# Editing a nanobody against the glutaredoxin-like protein NrdH

The site on the glutaredoxin-like protein NrdH poses a problem of mixed chemistry. Its helices and loops place greasy and aromatic side chains beside charges of both signs, and whatever covers such a surface displaces water from all of them. The binder here is a nanobody (VHH), numbered sequentially along its chain rather than by an antibody scheme. All complexes are computed models, and the binding outcomes drawn from them are predictions, not measurements.

Target sequence: MLTVYSKPNCIQCEMTKMWLNRNKIKYETVDVSEHPEKLEEIKLNGFQQLPVVALDDHFENAWSGFNLDRLEEFKESR

Starting nanobody: EVQLVESGGGVVQPGGSLRLSCVASRIIAPDGWMAWYRQTPGNQRDWLATILTPGFPAYADSVKGRFTVSRDNAKNTVYLQMNSLRPEDTALYYCRDVDNDYWGQGTLVTVSS

Predicted complex (target, then binder):
């Protein structure tokens, strides 16, 4: 399951969700302002911006920010 | 069908700047995804920047801070301002309508001392 870690008023978070919706890709969202433990986990994995997109809470292949190459790569790997 | 025509490429010294333009033949949806890519010989096209609306740009890490994407919907035009150019930025630069998967023919940028 693809998870989009986001926060309110995050332009790139909204761009990422809009792209996933347009491409009919299922995902969950986690609002890190309501889940400080997830925000700390993201920081510990070296991410400094939102959104962070991860598969099954595995940050090894996760990315941050709106990233069209990574989004299209995920779409093609499904 | 939309035709996309890139322009503004040329030869520039390292550290220089260029502004690329991409003109669409029809009105692009105000919320349509437009993007810039580049390609070197023997390689796949690399995504550089995307813009949805003027307030919604995004960039690849390799160009973040150096390139700025913008759009002028009244002119059906998307721009890529490229600053602090490096020899590795030498490539054929393409504009893409992401939603419809239309590509321009490209404009060549050469960064050479």
């Amino acid at each position: 399951m693809l998870t989009v870690y986001s926060k309110p008023n995050c332009i790139q978070c909204e761009m990422t969700k809009m792209w996933l919706n347009r491409n009919k890709i299922k995902y969950e969202t986690v609002d890190v302002s309501e889940h400080p433990e997830k925000l700390e986990e993201i920081k510990l994995n070296g991410f400094q911006q939102l959104p962070v997109v991860a598969l099954d809470d595995h940050f090894e292949n996760a990315w941050s920010g709106f990233n069209l190459d990574r989004l299209e790569e995920f779409k093609e790997s499904r | 069908e939309v035709q996309l025509v890139e322009s503004g490429g040329g030869v520039v010294q390292p550290g220089g700047s260029l502004r690329l333009s991409c003109v669409a033949s029809r009105i692009i949806a105000p919320d349509g995804w437009m993007a810039w890519y580049r390609q070197t010989p023997g390689n796949q096209r690399d995504w550089l920047a995307t813009i949805l609306t003027p307030g919604f740009p995004a960039y690849a890490d390799s160009v973040k801070g150096r390139f700025t994407v913008s759009r002028d919907n009244a002119k059906n035009t998307v721009y890529l301002q490229m600053n602090s150019l490096r020899p590795e930025d030498t490539a054929l630069y393409y504009c893409r309508d992401v939603d419809n998967d239309y590509w321009g023919q490209g404009t060549l940028v050469t960064v050479s001392s």

Each design makes one edit to the template, meaning the best nanobody so far, and is compared with it.

## Pro57→Thr

Pro57 lies in CDR2 of the starting nanobody, which the model cannot place reliably, so its contacts are unknown. Introduced into the template, Pro57→Thr produces a predicted gain in binding. The nanobody now has a defined position, with Thr57 grazing the target's Met15. So light a contact is unlikely to explain the gain, and removing proline's ring may instead let the CDR2 backbone settle. This design becomes the template.

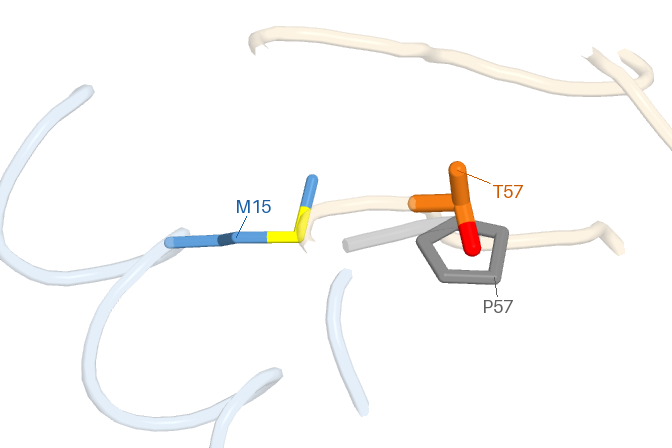
Pro57→Thr beside the target's Met15, with the old side chain gray, the new one orange and the target blue. Here and below, any dashes link polar atoms that lie close in one sampled model; the description keeps to bonds found in a majority of the models.

## Ala29→Pro

Ala29, in CDR1, has no lasting contact with the target. Swap in Ala29→Pro and the nanobody is predicted to bind much like the template. Proline also stays clear of NrdH, and the stiffer backbone seems neither to help nor to hurt. The template keeps Ala29.

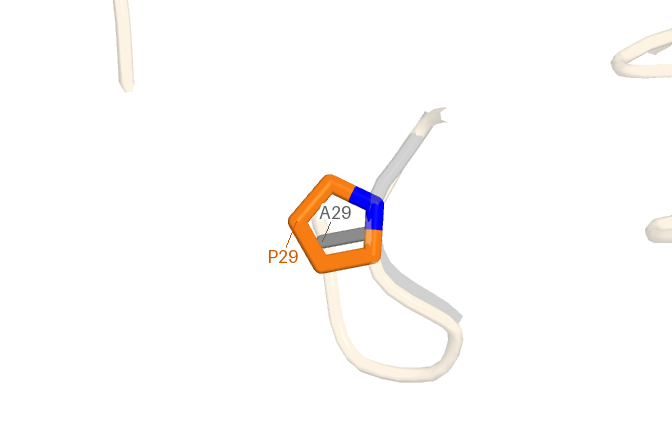
Ala29→Pro, with no target residue near enough to draw.

## Gly55→Ala

Gly55, in CDR2, just brushes the target's Ile11. Where Gly55→Ala is made, predicted affinity slips. The model no longer settles on a binding position. Glycine fits tight spaces and backbone angles that other residues find costly, so even a methyl group may disturb this loop. Gly55 stays.

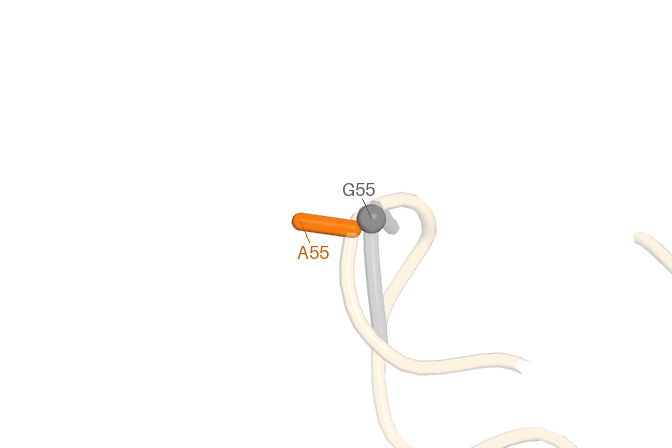
Gly55→Ala, with no target residue within drawing range.

## Gly55→Asn

This edit gives the same glycine, at the edge of the target's Ile11, a polar amide. It produces a large predicted loss in binding, and the complex cannot be modelled reliably. Asparagine often substitutes for glycine in turns, so the loss suggests that room matters here, perhaps alongside backbone shape. The edit is dropped.

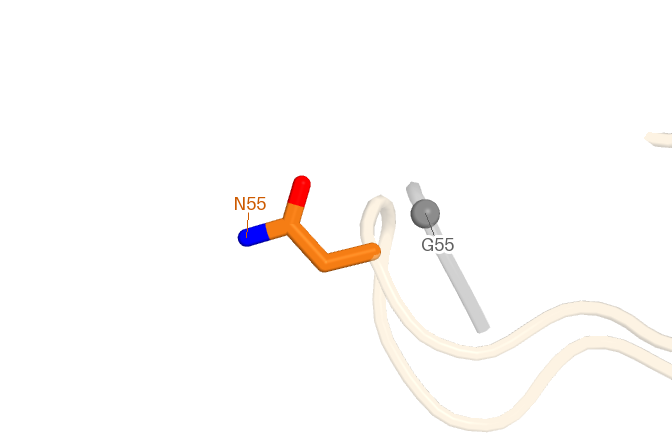
Gly55→Asn, with no target residue close enough to show.

## Trp33→Ala

Trp33, in CDR1, lies against the target's Met15, Met18, Trp19, Arg22 and Phe66. Swap in Trp33→Ala and the nanobody ends up a much weaker binder in the prediction. No dependable placement remains. Alanine is probably too short to reach this largely hydrophobic patch and leaves a gap in the interface. The template is unchanged.

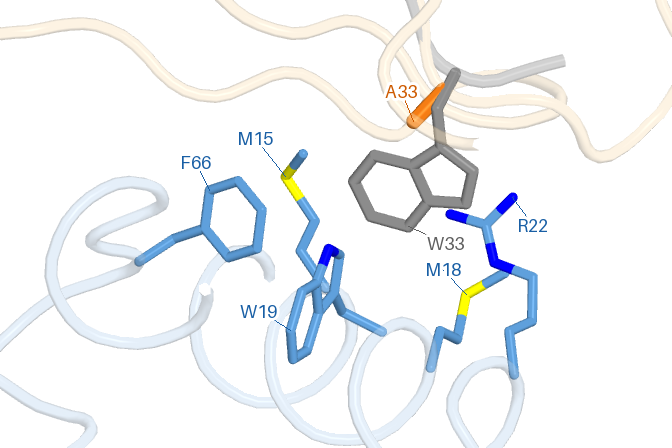
Trp33→Ala with the target's Met15, Met18, Trp19, Arg22 and Phe66.

## Thr50→Trp

Thr50, in CDR2, rests on the target's Phe66. Where Thr50→Trp is made, computed affinity falls sharply, and the nanobody's position becomes uncertain. An indole can pair well with a phenyl ring, but threonine already reaches this one, so the extra bulk probably holds the surfaces apart. Thr50 is retained.

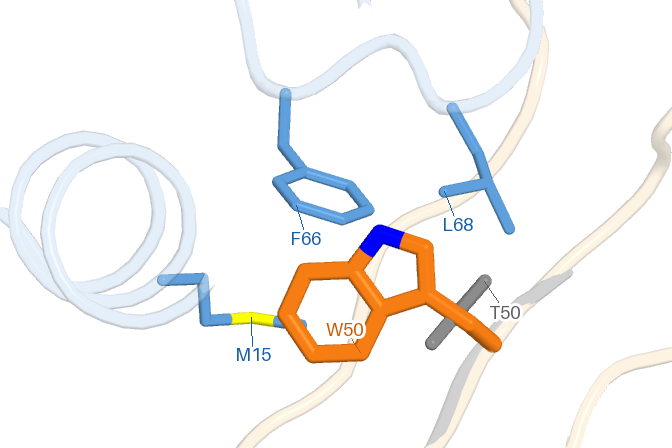
Thr50→Trp, laid onto the template's pose, with the target's Met15, Phe66 and Leu68.

## Leu52→Val

Leu52, in CDR2, packs against the target's Met18. Introduced into the template, Leu52→Val produces a gain in predicted binding. Valine only skims the target's Met15 and Met18, while elsewhere the binder's Lys64 gains a hydrogen bond to the target's Gln49. A shorter side chain that is still hydrophobic may let the nanobody seat more comfortably. Val52 joins Thr57 in the template.

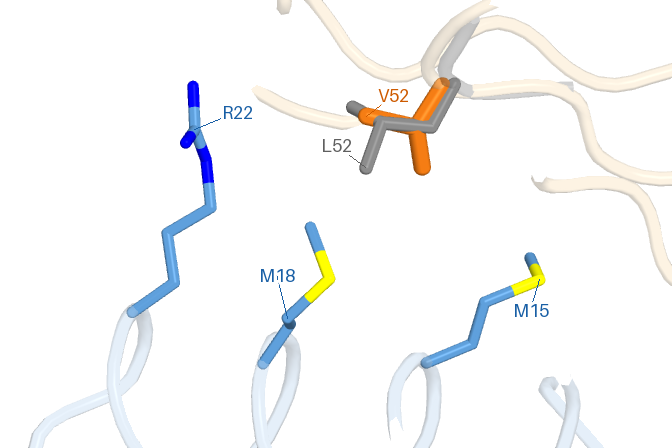
Leu52→Val with the target's Met15, Met18 and Arg22.

## Arg96→Asn

Arg96, in CDR3, forms a salt bridge with the target's Glu72. With Arg96→Asn swapped in, the nanobody is expected to bind far more weakly. The model finds no convincing arrangement for the complex. Asparagine is polar but has neither arginine's reach nor its charge, which likely leaves the glutamate without a partner. Arg96 stays.

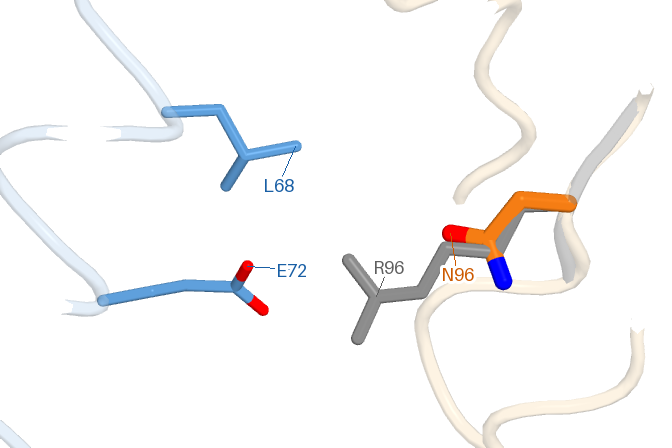
Arg96→Asn, overlaid on the template's pose, with the target's Leu68 and Glu72.

## Ala35→Gly

Ala35, in CDR1, lightly touches the target's Leu68. Where Ala35→Gly is made, modelled affinity drops. Glycine holds no steady contact, the binder's Trp47 comes off the target's Asn67 and Leu68, and the binder's Phe56 leaves the target's Ile11. A new salt bridge from the binder's Asp31 to the target's Arg22 does not make up the difference. The methyl group may brace the surrounding packing, and the template keeps it.

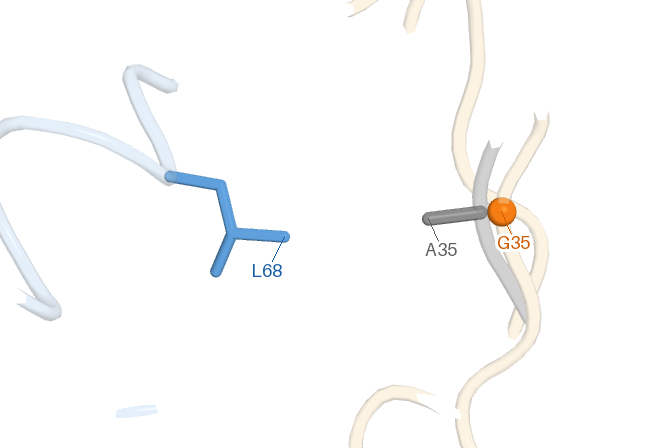
Ala35→Gly beside the target's Leu68.

## Phe56→Glu

Phe56, in CDR2, covers the target's Ile11, Met15 and Met18. Introduced into the template, Phe56→Glu produces a large loss in predicted binding, with no trustworthy pose left. The likely cost comes from replacing a well-matched ring with a carboxylate on a greasy helix face, where the target's acidic Glu14 could also repel it. Phe56 is kept.

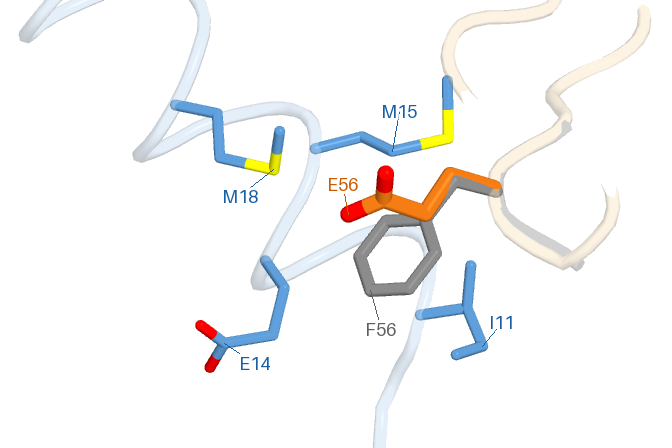
Phe56→Glu, placed on the template's pose, with the target's Ile11, Glu14, Met15 and Met18.

## Trp33→Met

The binder's Trp33 still spans the target's Met15, Met18, Trp19, Arg22 and Phe66. Swap in Trp33→Met and the result is a much stronger predicted binder. Methionine itself packs only against the target's Met18 and Trp19. Around it, the binder's Asp31 gains a salt bridge and a backbone hydrogen bond with the target's Arg22, and the framework's Tyr37 reaches the target's Leu68. The hydrogen bond from the binder's Lys64 to the target's Gln49 disappears.

Methionine plausibly supplies the hydrophobic filling that alanine lacks, while being slim and flexible enough to let its neighbors close in. Met33 is carried into the template.

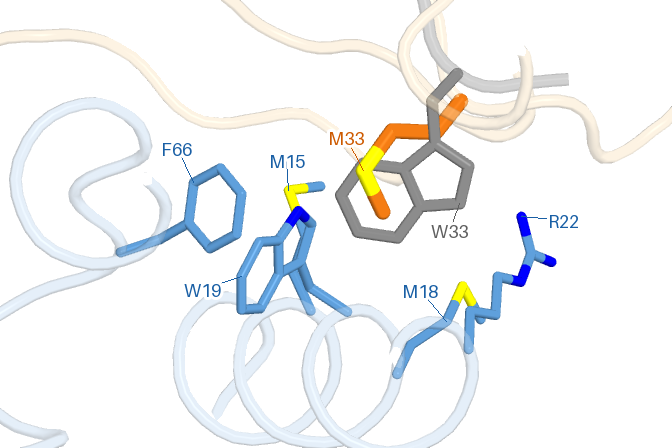
Trp33→Met with the target's Met15, Met18, Trp19, Arg22 and Phe66.

## Gly55→Ala with Met33 in place

In the updated template, the binder's Gly55 still grazes the target's Ile11. Where Gly55→Ala is made, predicted affinity drops steeply. Alanine keeps that faint contact, but the binder's Tyr37 loses its packing on the target's Leu68. A disturbance in a tight CDR2 loop may shift the whole nanobody. The template keeps glycine.

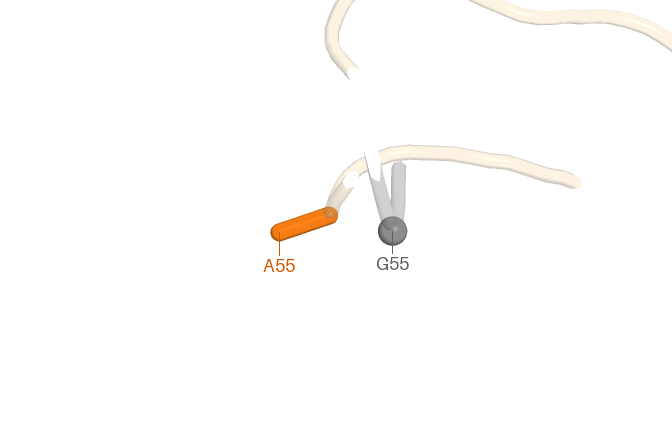
Gly55→Ala in the Met33 template, with no target residue near enough to draw.

## Ala29→Pro with Met33 in place

The binder's Ala29 remains without a steady target contact. Introducing Ala29→Pro produces essentially no net change in predicted binding. Proline again finds no partner, consistent with a position outside the interface. The edit is not carried forward.

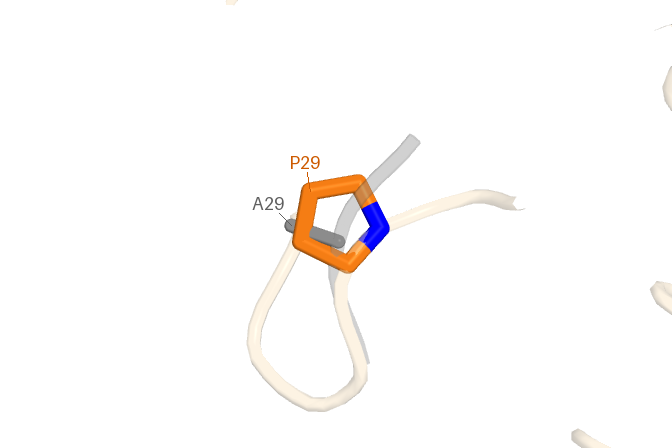
Ala29→Pro in the Met33 template, with no target residue in drawing range.

## Asp99→Gly

Asp99, in CDR3, makes a salt bridge with the target's Arg22. Swap in Asp99→Gly and the nanobody ends up far weaker in predicted binding. Glycine makes no stable contact, and other parts of the binder let go too. Met33 leaves the target's Met18, Tyr37 leaves the target's Leu68, and Trp47 loses a backbone hydrogen bond to the target's Asp69. The charge pair probably anchors the pose, though a looser CDR3 could contribute to the loss. Asp99 stays.

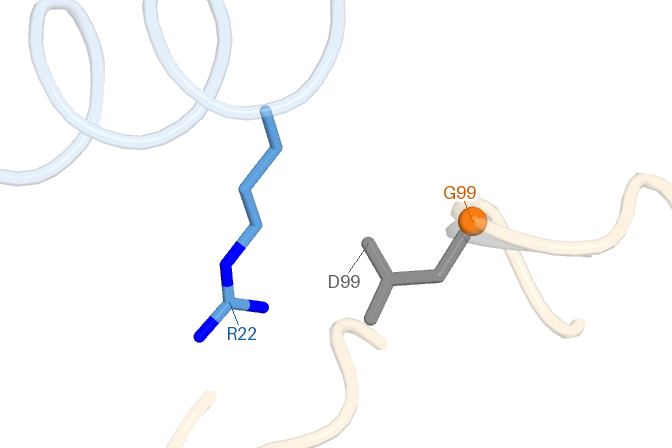
Asp99→Gly beside the target's Arg22.

## Arg96→Val

The binder's Arg96 pairs with the target's Glu72 in this template too. Where Arg96→Val is made, computed affinity falls a long way. Valine has no consistent contact with NrdH. Since polar asparagine and nonpolar valine both fare badly, the position appears to need a long, positively charged side chain. Arginine is retained.

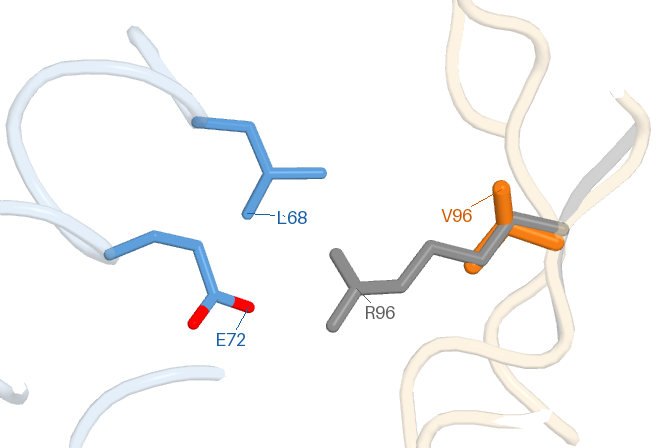
Arg96→Val with the target's Leu68 and Glu72.

## Pro30→Asp

Pro30, in CDR1, does not steadily touch the target. Introduced into the template, Pro30→Asp leaves predicted binding about the same. Aspartate makes no lasting contact either, so its charge presumably stays in water. The template keeps Pro30.

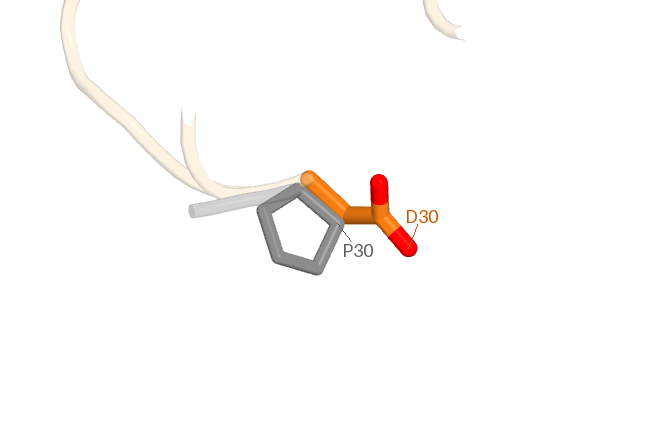
Pro30→Asp, with no target residue close enough to draw.

## Met33→Phe

The binder's Met33 sits on the target's Met18 and Trp19. Swap in Met33→Phe and the model gives a weaker binder. The ring keeps those contacts and extends to the target's Arg22 and Phe66. However, the binder's Tyr37 comes off the target's Leu68, and the binder's Trp47 loses its backbone hydrogen bond to the target's Asp69. The binder's Asp46 also moves away from that aspartate, but easing this like-charge approach does not rescue the design. As with tryptophan, a rigid ring seems to touch more locally at the expense of the wider fit. Met33 stays.

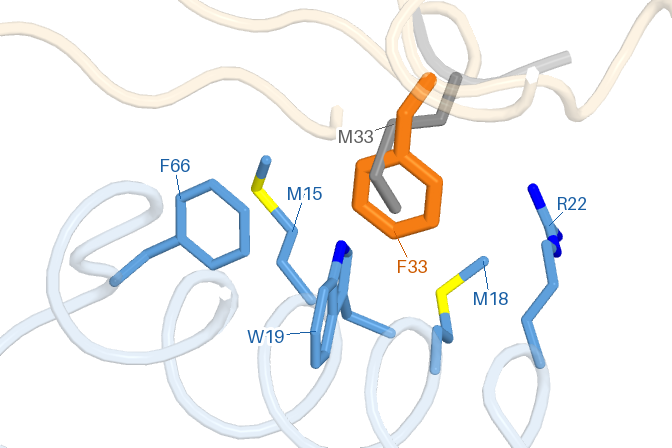
Met33→Phe with the target's Met15, Met18, Trp19, Arg22 and Phe66.

## Gly55→Asp

This edit places a carboxylate where the binder's Gly55 brushes the target's Ile11. Where it is made, predicted affinity declines sharply. Aspartate retains the light touch on that isoleucine, so the contacts do not explain the loss. Together with alanine and asparagine, it suggests that this loop has trouble accommodating a side chain here. The edit is dropped.

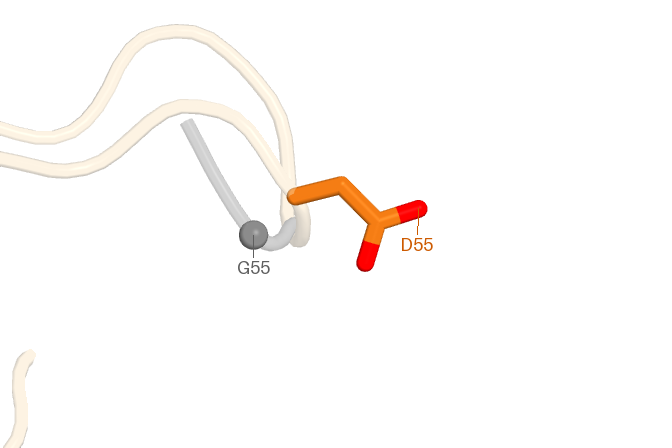
Gly55→Asp, with no target residue near enough to show.

## What NrdH wants from a binder

The best design carries Trp33→Met, Leu52→Val and Pro57→Thr. It is predicted to bind far better than the starting nanobody, and its interface is modelled with confidence.

Final nanobody: EVQLVESGGGVVQPGGSLRLSCVASRIIAPDGMMAWYRQTPGNQRDWLATIVTPGFTAYADSVKGRFTVSRDNAKNTVYLQMNSLRPEDTALYYCRDVDNDYWGQGTLVTVSS

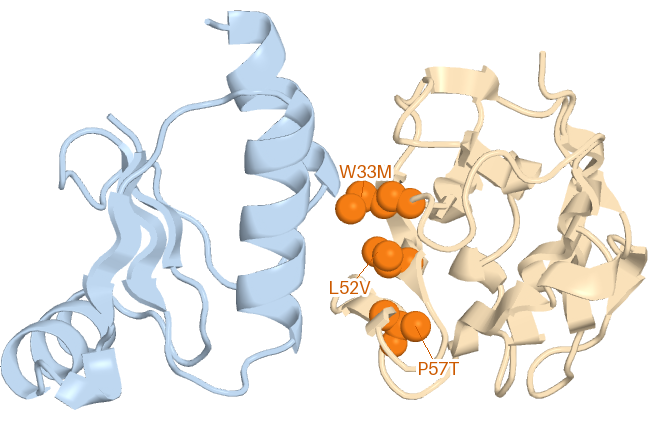
The final complex, with the target pale blue, the binder pale orange and the side chains that differ from the start as orange spheres.

The predictions favor hydrophobic side chains sized to fit. On the binder, that means a flexible methionine at 33 against the target's Met18 and Trp19, and a phenylalanine at 56 across the target's Ile11, Glu14, Met15 and Met18. Compact residues suit the positions nearby, with the binder's Val52 on the target's Met18, and its Thr50 and Ala58 on the target's Met15 and Phe66. The binder's Tyr37, Trp47 and Val98 gather on the target's Leu68, although, like Ala58, they are untested by edits.

The predictions also favor complementary charges around this packing. The binder's Arg96 meets the target's Glu72, while its Asp99 and Asp31 meet the target's Arg22. Losing either CDR3 charge brings a large predicted penalty.

The models prefer the binder to keep Gly55 and Ala35, and to have threonine rather than proline at 57. They disfavor alanine or an aromatic ring at 33, tryptophan's bulk at 50, an acid at 56 and every side chain tried at 55. The edits at binder positions 29 and 30, which have no steady contact with the target, make little predicted difference.